# Shaping a minibinder against a Curtobacterium immunity protein

The target, immunity protein 26 of a Curtobacterium polymorphic toxin system: MSPKRTIFDVTEGDVFCVPLSDGTAYVGQVVDAGRHVLFVVVFDHPVDVPVRAAEALRALQHDPLVASLTFDARFSPGMWEIVTNAPADRRRFLPARTWGFPETGGVRITNFDGSRTRFATAEEAATIPLKTTRSPMLIEDFLLMHAGIGPYNPALEEARYVPVPSSAELFDE

The starting minibinder, 67 residues long: MKKIVETKNGLKVELTKKSDGIFIVIYDGDQVLMEFLVNDPHITFEQGMDFAKEHAKEDIGIDIEYL

In silico complex, binder last:
Amino acid sequence: MSPKRTIFDVTEGDVFCVPLSDGTAYVGQVVDAGRHVLFVVVFDHPVDVPVRAAEALRALQHDPLVASLTFDARFSPGMWEIVTNAPADRRRFLPARTWGFPETGGVRITNFDGSRTRFATAEEAATIPLKTTRSPMLIEDFLLMHAGIGPYNPALEEARYVPVPSSAELFDE
Amino acid sequence: MKKIVETKNGLKVELTKKSDGIFIVIYDGDQVLMEFLVNDPHITFEQGMDFAKEHAKEDIGIDIEYL
Repeated sequence: MSPKRTIFDVTEGDVFCVPLSDGTAYVGQVVDAGRHVLFVVVFDHPVDVPVRAAEALRALQHDPLVASLTFDARFSPGMWEIVTNAPADRRRFLPARTWGFPETGGVRITNFDGSRTRFATAEEAATIPLKTTRSPMLIEDFLLMHAGIGPYNPALEEARYVPVPSSAELFDE
Repeated sequence: MKKIVETKNGLKVELTKKSDGIFIVIYDGDQVLMEFLVNDPHITFEQGMDFAKEHAKEDIGIDIEYL
């Protein structure tokens, strides 16, 4: 028997829904579709289920609520249903990442695709996070908490979008 | 709680279980090649090892095969 394969047909720009238990859904967009890891943005505008494409596209105009790497565990079983596709704002959303420590020669910063690395400024070291991949289940738990449906858990607040300069801004791309 | 796993090509993968997930560092000798967090409070060390394999392949082009 062949090993289980995690294969999904998710492409950049795919607009999807994260349903909650109360008959609403948050809307997100795939901003980067790697082979095994996706970068998604979820917008702070819940809509009623079933979600129509026009409603999903309007949700993209609202503030980001989550911007994160994640994996396909909710896409492949169809739990996060793709409803349409639209151009994604890669330059706005794709992050740089910091890594390293002062004792290992200093904190570095790398652009999204890994092609450029330099020493981080003090501000970048303080504000740009290390690479973090969040489970889609954790994203769902955060959205439930944010909507007032799920229990409060302060650890989930780490998933909340914080506006920092993007990879394109930090690397003049 | 930590786990250190060696690979056939001489790397070390250090996994540190935290309350919110697993922090992963890939070493080549004393040099850090990658570090990242998998933010999933239910993640196991075995799942973390799978993520390290996937991220190394995607980000730095290295195929990890654990001993």

The site centres on target residues Lys131 to Ser135, whose backbone pairs with the binder's fourth strand. That strand also meets target Trp99 and Gly100, while the binder's helix faces target His36, Phe71 and Lys131. All structures and binding effects here are computed, not measured. Each round makes one substitution in the current lead, the best binder so far.

## Round 1: Asn39Gln

Binder Asn39, on the fourth strand, pairs with the backbone of target Thr133 and Ser135, hydrogen-bonds to Arg134 and touches Leu138. The Asn39Gln variant is predicted to bind far better and becomes the current lead. Glutamine keeps those bonds and adds one to target Glu158, probably helped by its extra reach.

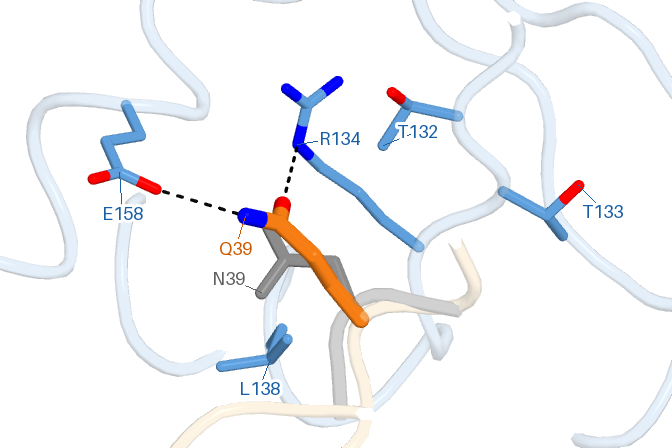
Asn39Gln, with the old side chain gray, the new one orange, and target residues including Arg134 and Glu158 blue. Here and below, any dashes link polar atoms that lie close in one sampled model; the text counts only contacts that most of the models share.

## Round 2: Glu54Asp

On the binder's helix, Glu54 rests against target His36. In the predictions, Glu54Asp appears neutral, so glutamate stays. Aspartate keeps that contact and forms a salt bridge with target Arg5, perhaps offset by binder His55 losing touch with target Val37.

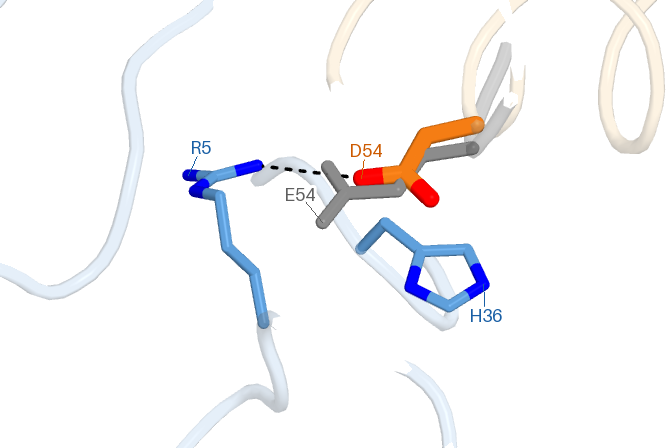
Glu54Asp beside target Arg5 and His36.

## Round 3: Asp40Ile

Binder Asp40, in the loop after the fourth strand, touches target Ser135. Against the current lead, Asp40Ile ranks far lower for predicted binding and is dropped. The variant cannot be placed reliably, so its contacts offer no explanation.

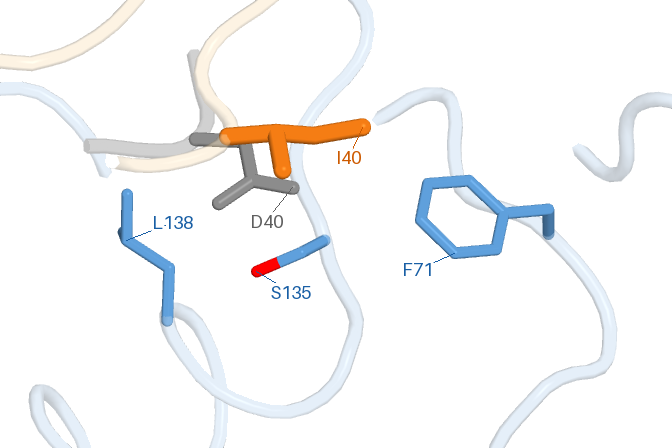
Asp40Ile with target Phe71, Ser135 and Leu138.

## Round 4: Phe36Met

Binder Phe36, on the fourth strand, lies against target Lys131. Phe36Met is expected to leave the binder far less able to bind. Methionine still meets the lysine, but a flexible chain may support it less well than a flat ring.

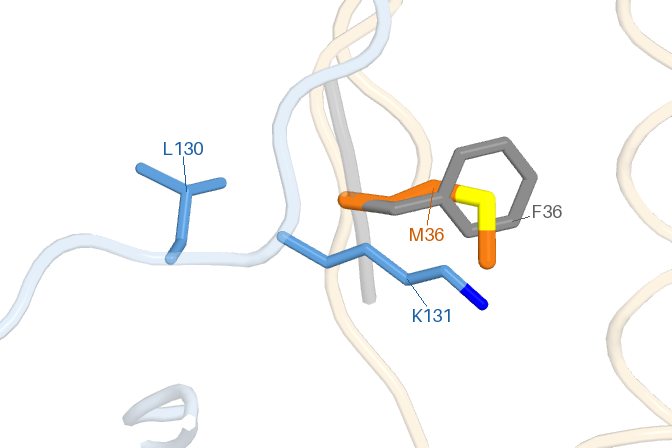
Phe36Met near target Leu130 and Lys131.

## Round 5: Phe51His

From the binder's helix, Phe51 contacts target Val37 and Phe71. Phe51His appears to compromise modelled binding. Histidine keeps only the Phe71 contact, suggesting that this hydrophobic patch prefers the larger, nonpolar ring.

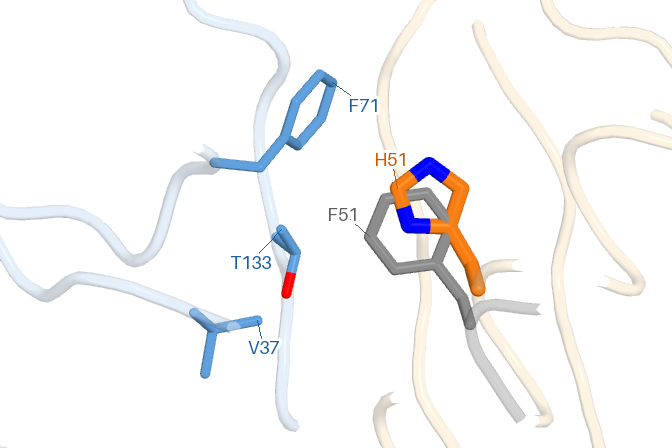
Phe51His facing target Val37, Phe71 and Thr133.

## Round 6: Asp40Asn

Asp40Asn removes the charge from the binder loop residue touching target Ser135. It ranks far below the current lead in computed binding. Asparagine has a similar shape and keeps the contact, so the charge may matter, although no salt bridge accounts for it.

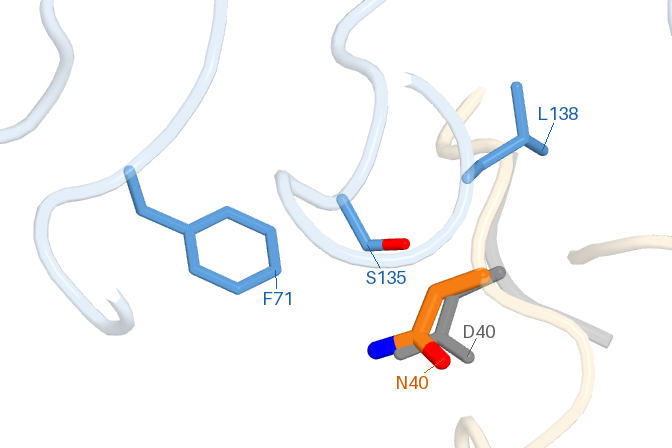
Asp40Asn with target Phe71, Ser135 and Leu138.

## Round 7: Glu58Gly

Glu58, on the binder's helix, hydrogen-bonds to the backbone of target Arg35. Glu58Gly is predicted to weaken binding greatly. Glycine only grazes target His36, and binder His55 loses contact with target Val37. The missing acidic side chain and a looser helix could both contribute.

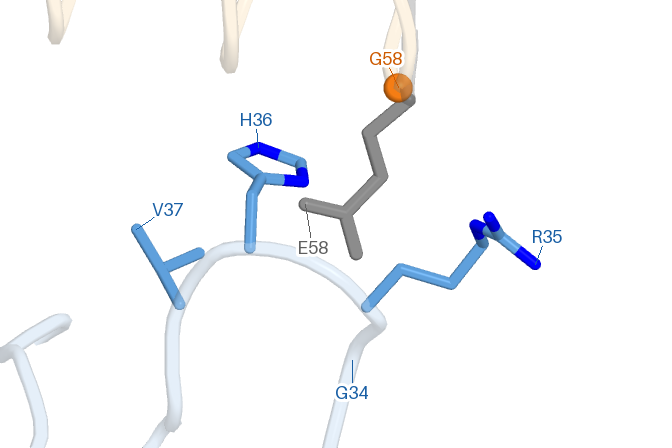
Glu58Gly beside target Gly34, Arg35, His36 and Val37.

## Round 8: His55Val

The binder's helix sets His55 against target Val37 and Lys131. In the calculations, His55Val appears to damage binding severely. Valine scarcely reaches Lys131, and is probably too short and nonpolar to engage it.

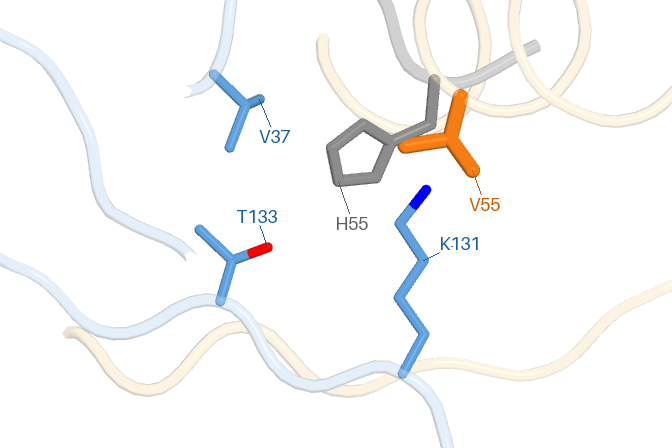
His55Val among target Val37, Lys131 and Thr133.

## Round 9: Leu37Phe

Binder Leu37, on the fourth strand, pairs with the backbone of target Lys131 and Thr133 and touches Thr132. Leu37Phe ranks higher for predicted binding and joins Gln39 in the current lead. Phenylalanine has the same partners, while binder Gln39 shifts its packing from target Thr132 to Leu138. A flat ring may cover the threonine better.

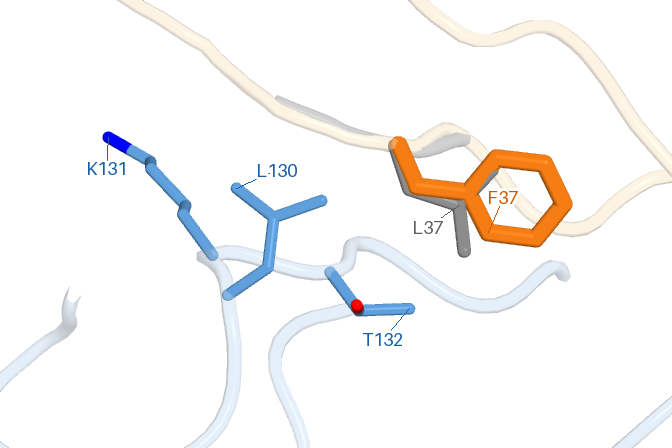
Leu37Phe alongside target Leu130, Lys131 and Thr132.

## Round 10: Glu35Asn

Binder Glu35, on the same strand, hydrogen-bonds to the backbone of target Gly100 and touches Phe101 and Leu130. Glu35Asn is expected to improve binding and is carried forward. Asparagine keeps the bond and the Phe101 contact, exchanging Leu130 for Trp99. A small neutral amide plausibly sits beside these aromatic rings more easily than a charge does.

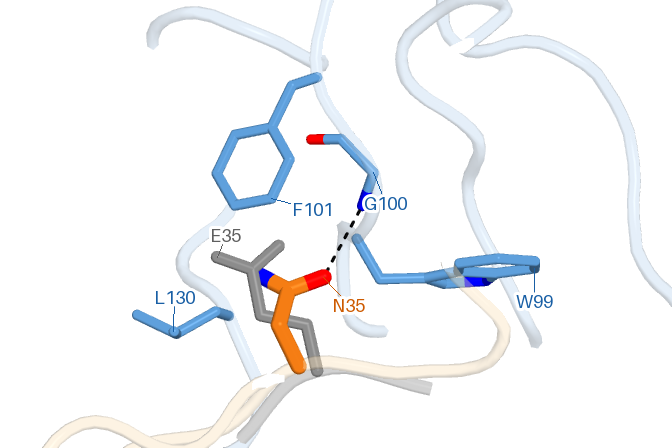
Glu35Asn with target Trp99, Gly100, Phe101 and Leu130.

## Round 11: Gln39Asp

Besides its backbone pairing, binder Gln39 now touches target Leu138 and hydrogen-bonds to Arg134 and the Ala155 backbone. Gln39Asp appears to reduce computed binding. Aspartate forms a salt bridge with Arg134 but loses Leu138 and Ala155. The ion pair may not repay the cost of drawing a charge out of water.

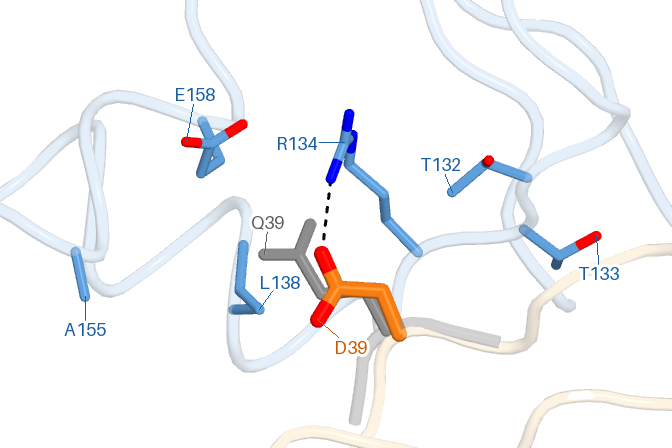
Gln39Asp near target Arg134, Leu138 and Ala155.

## Round 12: Gln39Asn

Gln39Asn restores the binder's starting residue where glutamine reaches target Arg134, Leu138 and Ala155. It ranks about level with the current lead for predicted binding, and glutamine stays. Asparagine loses Leu138 and Ala155 just as aspartate does, which points to charge as aspartate's problem. Glutamine's large advantage in round 1 seems to depend on context, perhaps because the current lead already lacks the bond to target Glu158.

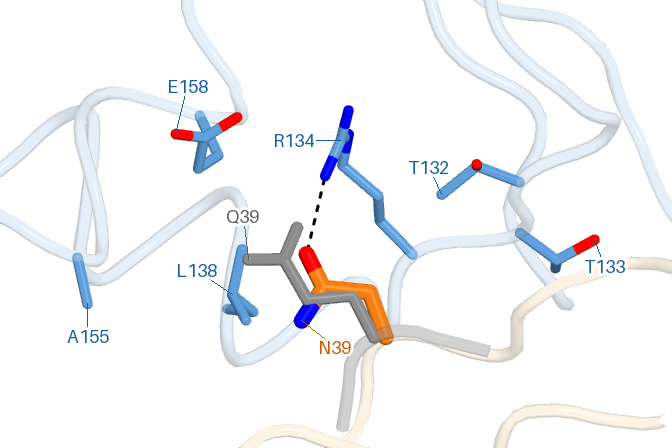
Gln39Asn near target Arg134, Leu138, Ala155 and Glu158.

## Round 13: Glu58Arg

Binder Glu58 now only brushes target Gly34, Arg35 and Val37. Glu58Arg is predicted to leave the binder far less able to bind. Yet arginine gains a salt bridge with target Asp32 and a hydrogen bond to the Val37 backbone. These contacts do not explain the loss, though this substitution, like glycine, removes a negative charge.

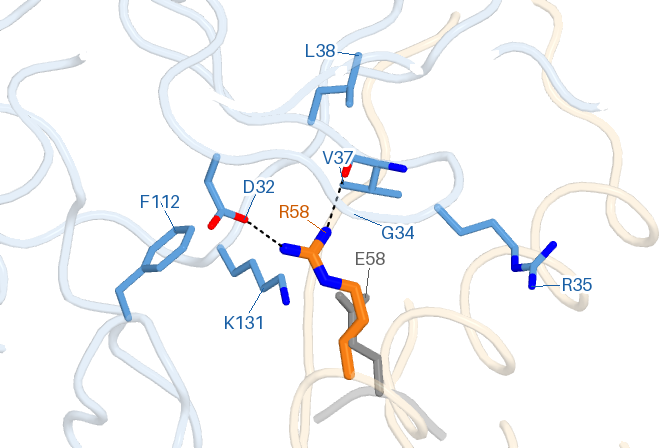
Glu58Arg with target Asp32, Gly34, Arg35 and Val37.

## Round 14: Phe37His

Binder Phe37 covers target Thr132 within the paired strand. Phe37His appears neutral for modelled binding, and phenylalanine is retained. Histidine preserves the pairing and packing and also touches target Leu130, consistent with ring shape mattering more than hydrophobicity here.

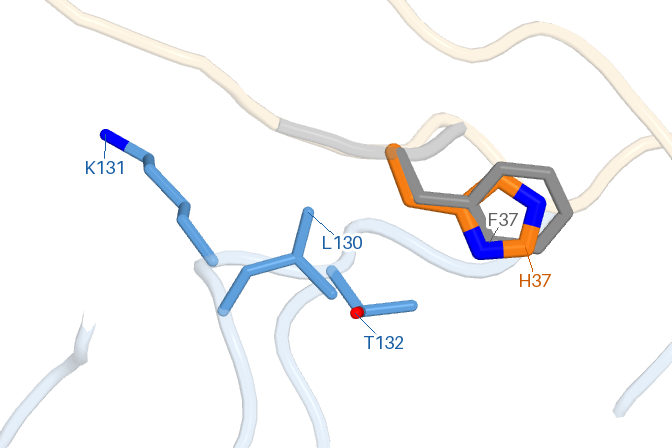
Phe37His alongside target Leu130, Lys131 and Thr132.

## Round 15: Val38Ile

Binder Val38, on the fourth strand, makes only glancing contact with target Thr133. Val38Ile roughly ties with the current lead in predicted binding and is not kept. Binder His55 gains a hydrogen bond to that threonine, but isoleucine itself stays peripheral, so its extra carbon probably adds little.

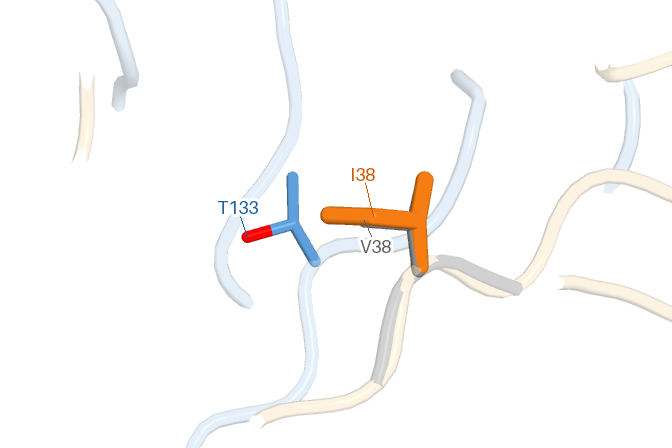
Val38Ile beside target Thr133.

## Round 16: His55Asn

His55Asn replaces the binder ring lying against target Val37 and Lys131. The variant is expected to bind about equally well, so histidine stays. Asparagine trades the packing for a hydrogen bond to Lys131, a likely compensation that valine cannot offer.

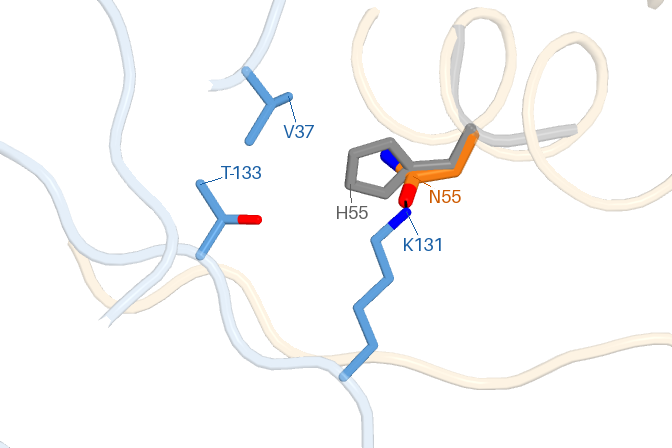
His55Asn among target Val37, Lys131 and Thr133.

## Round 17: Val32Phe

Binder Val32, early in the fourth strand, touches target Phe101 and Thr104. In the predictions, Val32Phe appears to impair binding. The ring meets target Trp99, Gly100 and Phe101 but leaves Thr104, while binder Val25 and Asn35 both lose target Phe101. The extra bulk may displace useful neighbours.

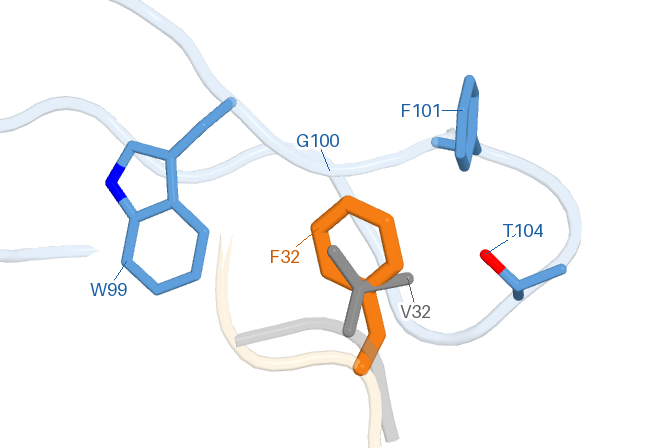
Val32Phe with target Trp99, Gly100, Phe101 and Thr104.

## Round 18: Asp59Trp

Asp59, on the binder's helix, forms salt bridges with target Arg97 and Lys131. Asp59Trp ranks below the current lead for computed binding. Tryptophan lies against both residues, but packing apparently cannot replace charge pairing.

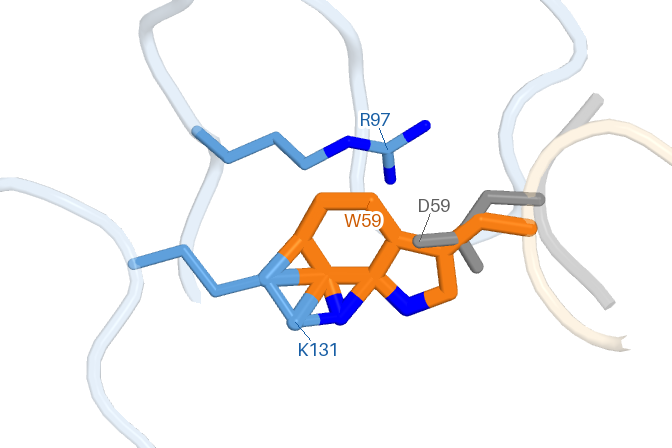
Asp59Trp facing target Arg97 and Lys131.

## What this target wants from a binder

The best design combines Glu35Asn, Leu37Phe and Asn39Gln. Its interface is modelled with confidence, and it is predicted to bind far better than the start.

Its sequence: MKKIVETKNGLKVELTKKSDGIFIVIYDGDQVLMNFFVQDPHITFEQGMDFAKEHAKEDIGIDIEYL

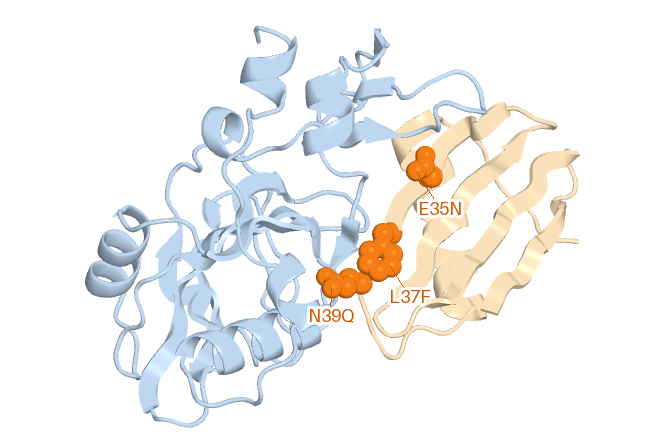
The final complex, with the target pale blue, the binder pale orange and the substituted side chains as orange spheres.

The predictions favor a binder strand paired with target Lys131, Thr133 and Ser135 through binder positions 37 and 39. Along that strand, they prefer a compact residue at 32, neutral amides at 35 and 39, phenylalanine at 36 and a flat ring at 37, followed by aspartate at loop position 40.

On the binder's helix, they favor phenylalanine at 51 against target Val37 and Phe71, histidine or asparagine at 55, glutamate at 58, and aspartate at 59 opposite target Arg97 and Lys131. Binder positions 38 and 54 tolerate the conservative substitutions tried.

They argue against removing the binder's acids at 40, 58 or 59, adding one at 39, or crowding position 32, even when the replacement makes new contacts.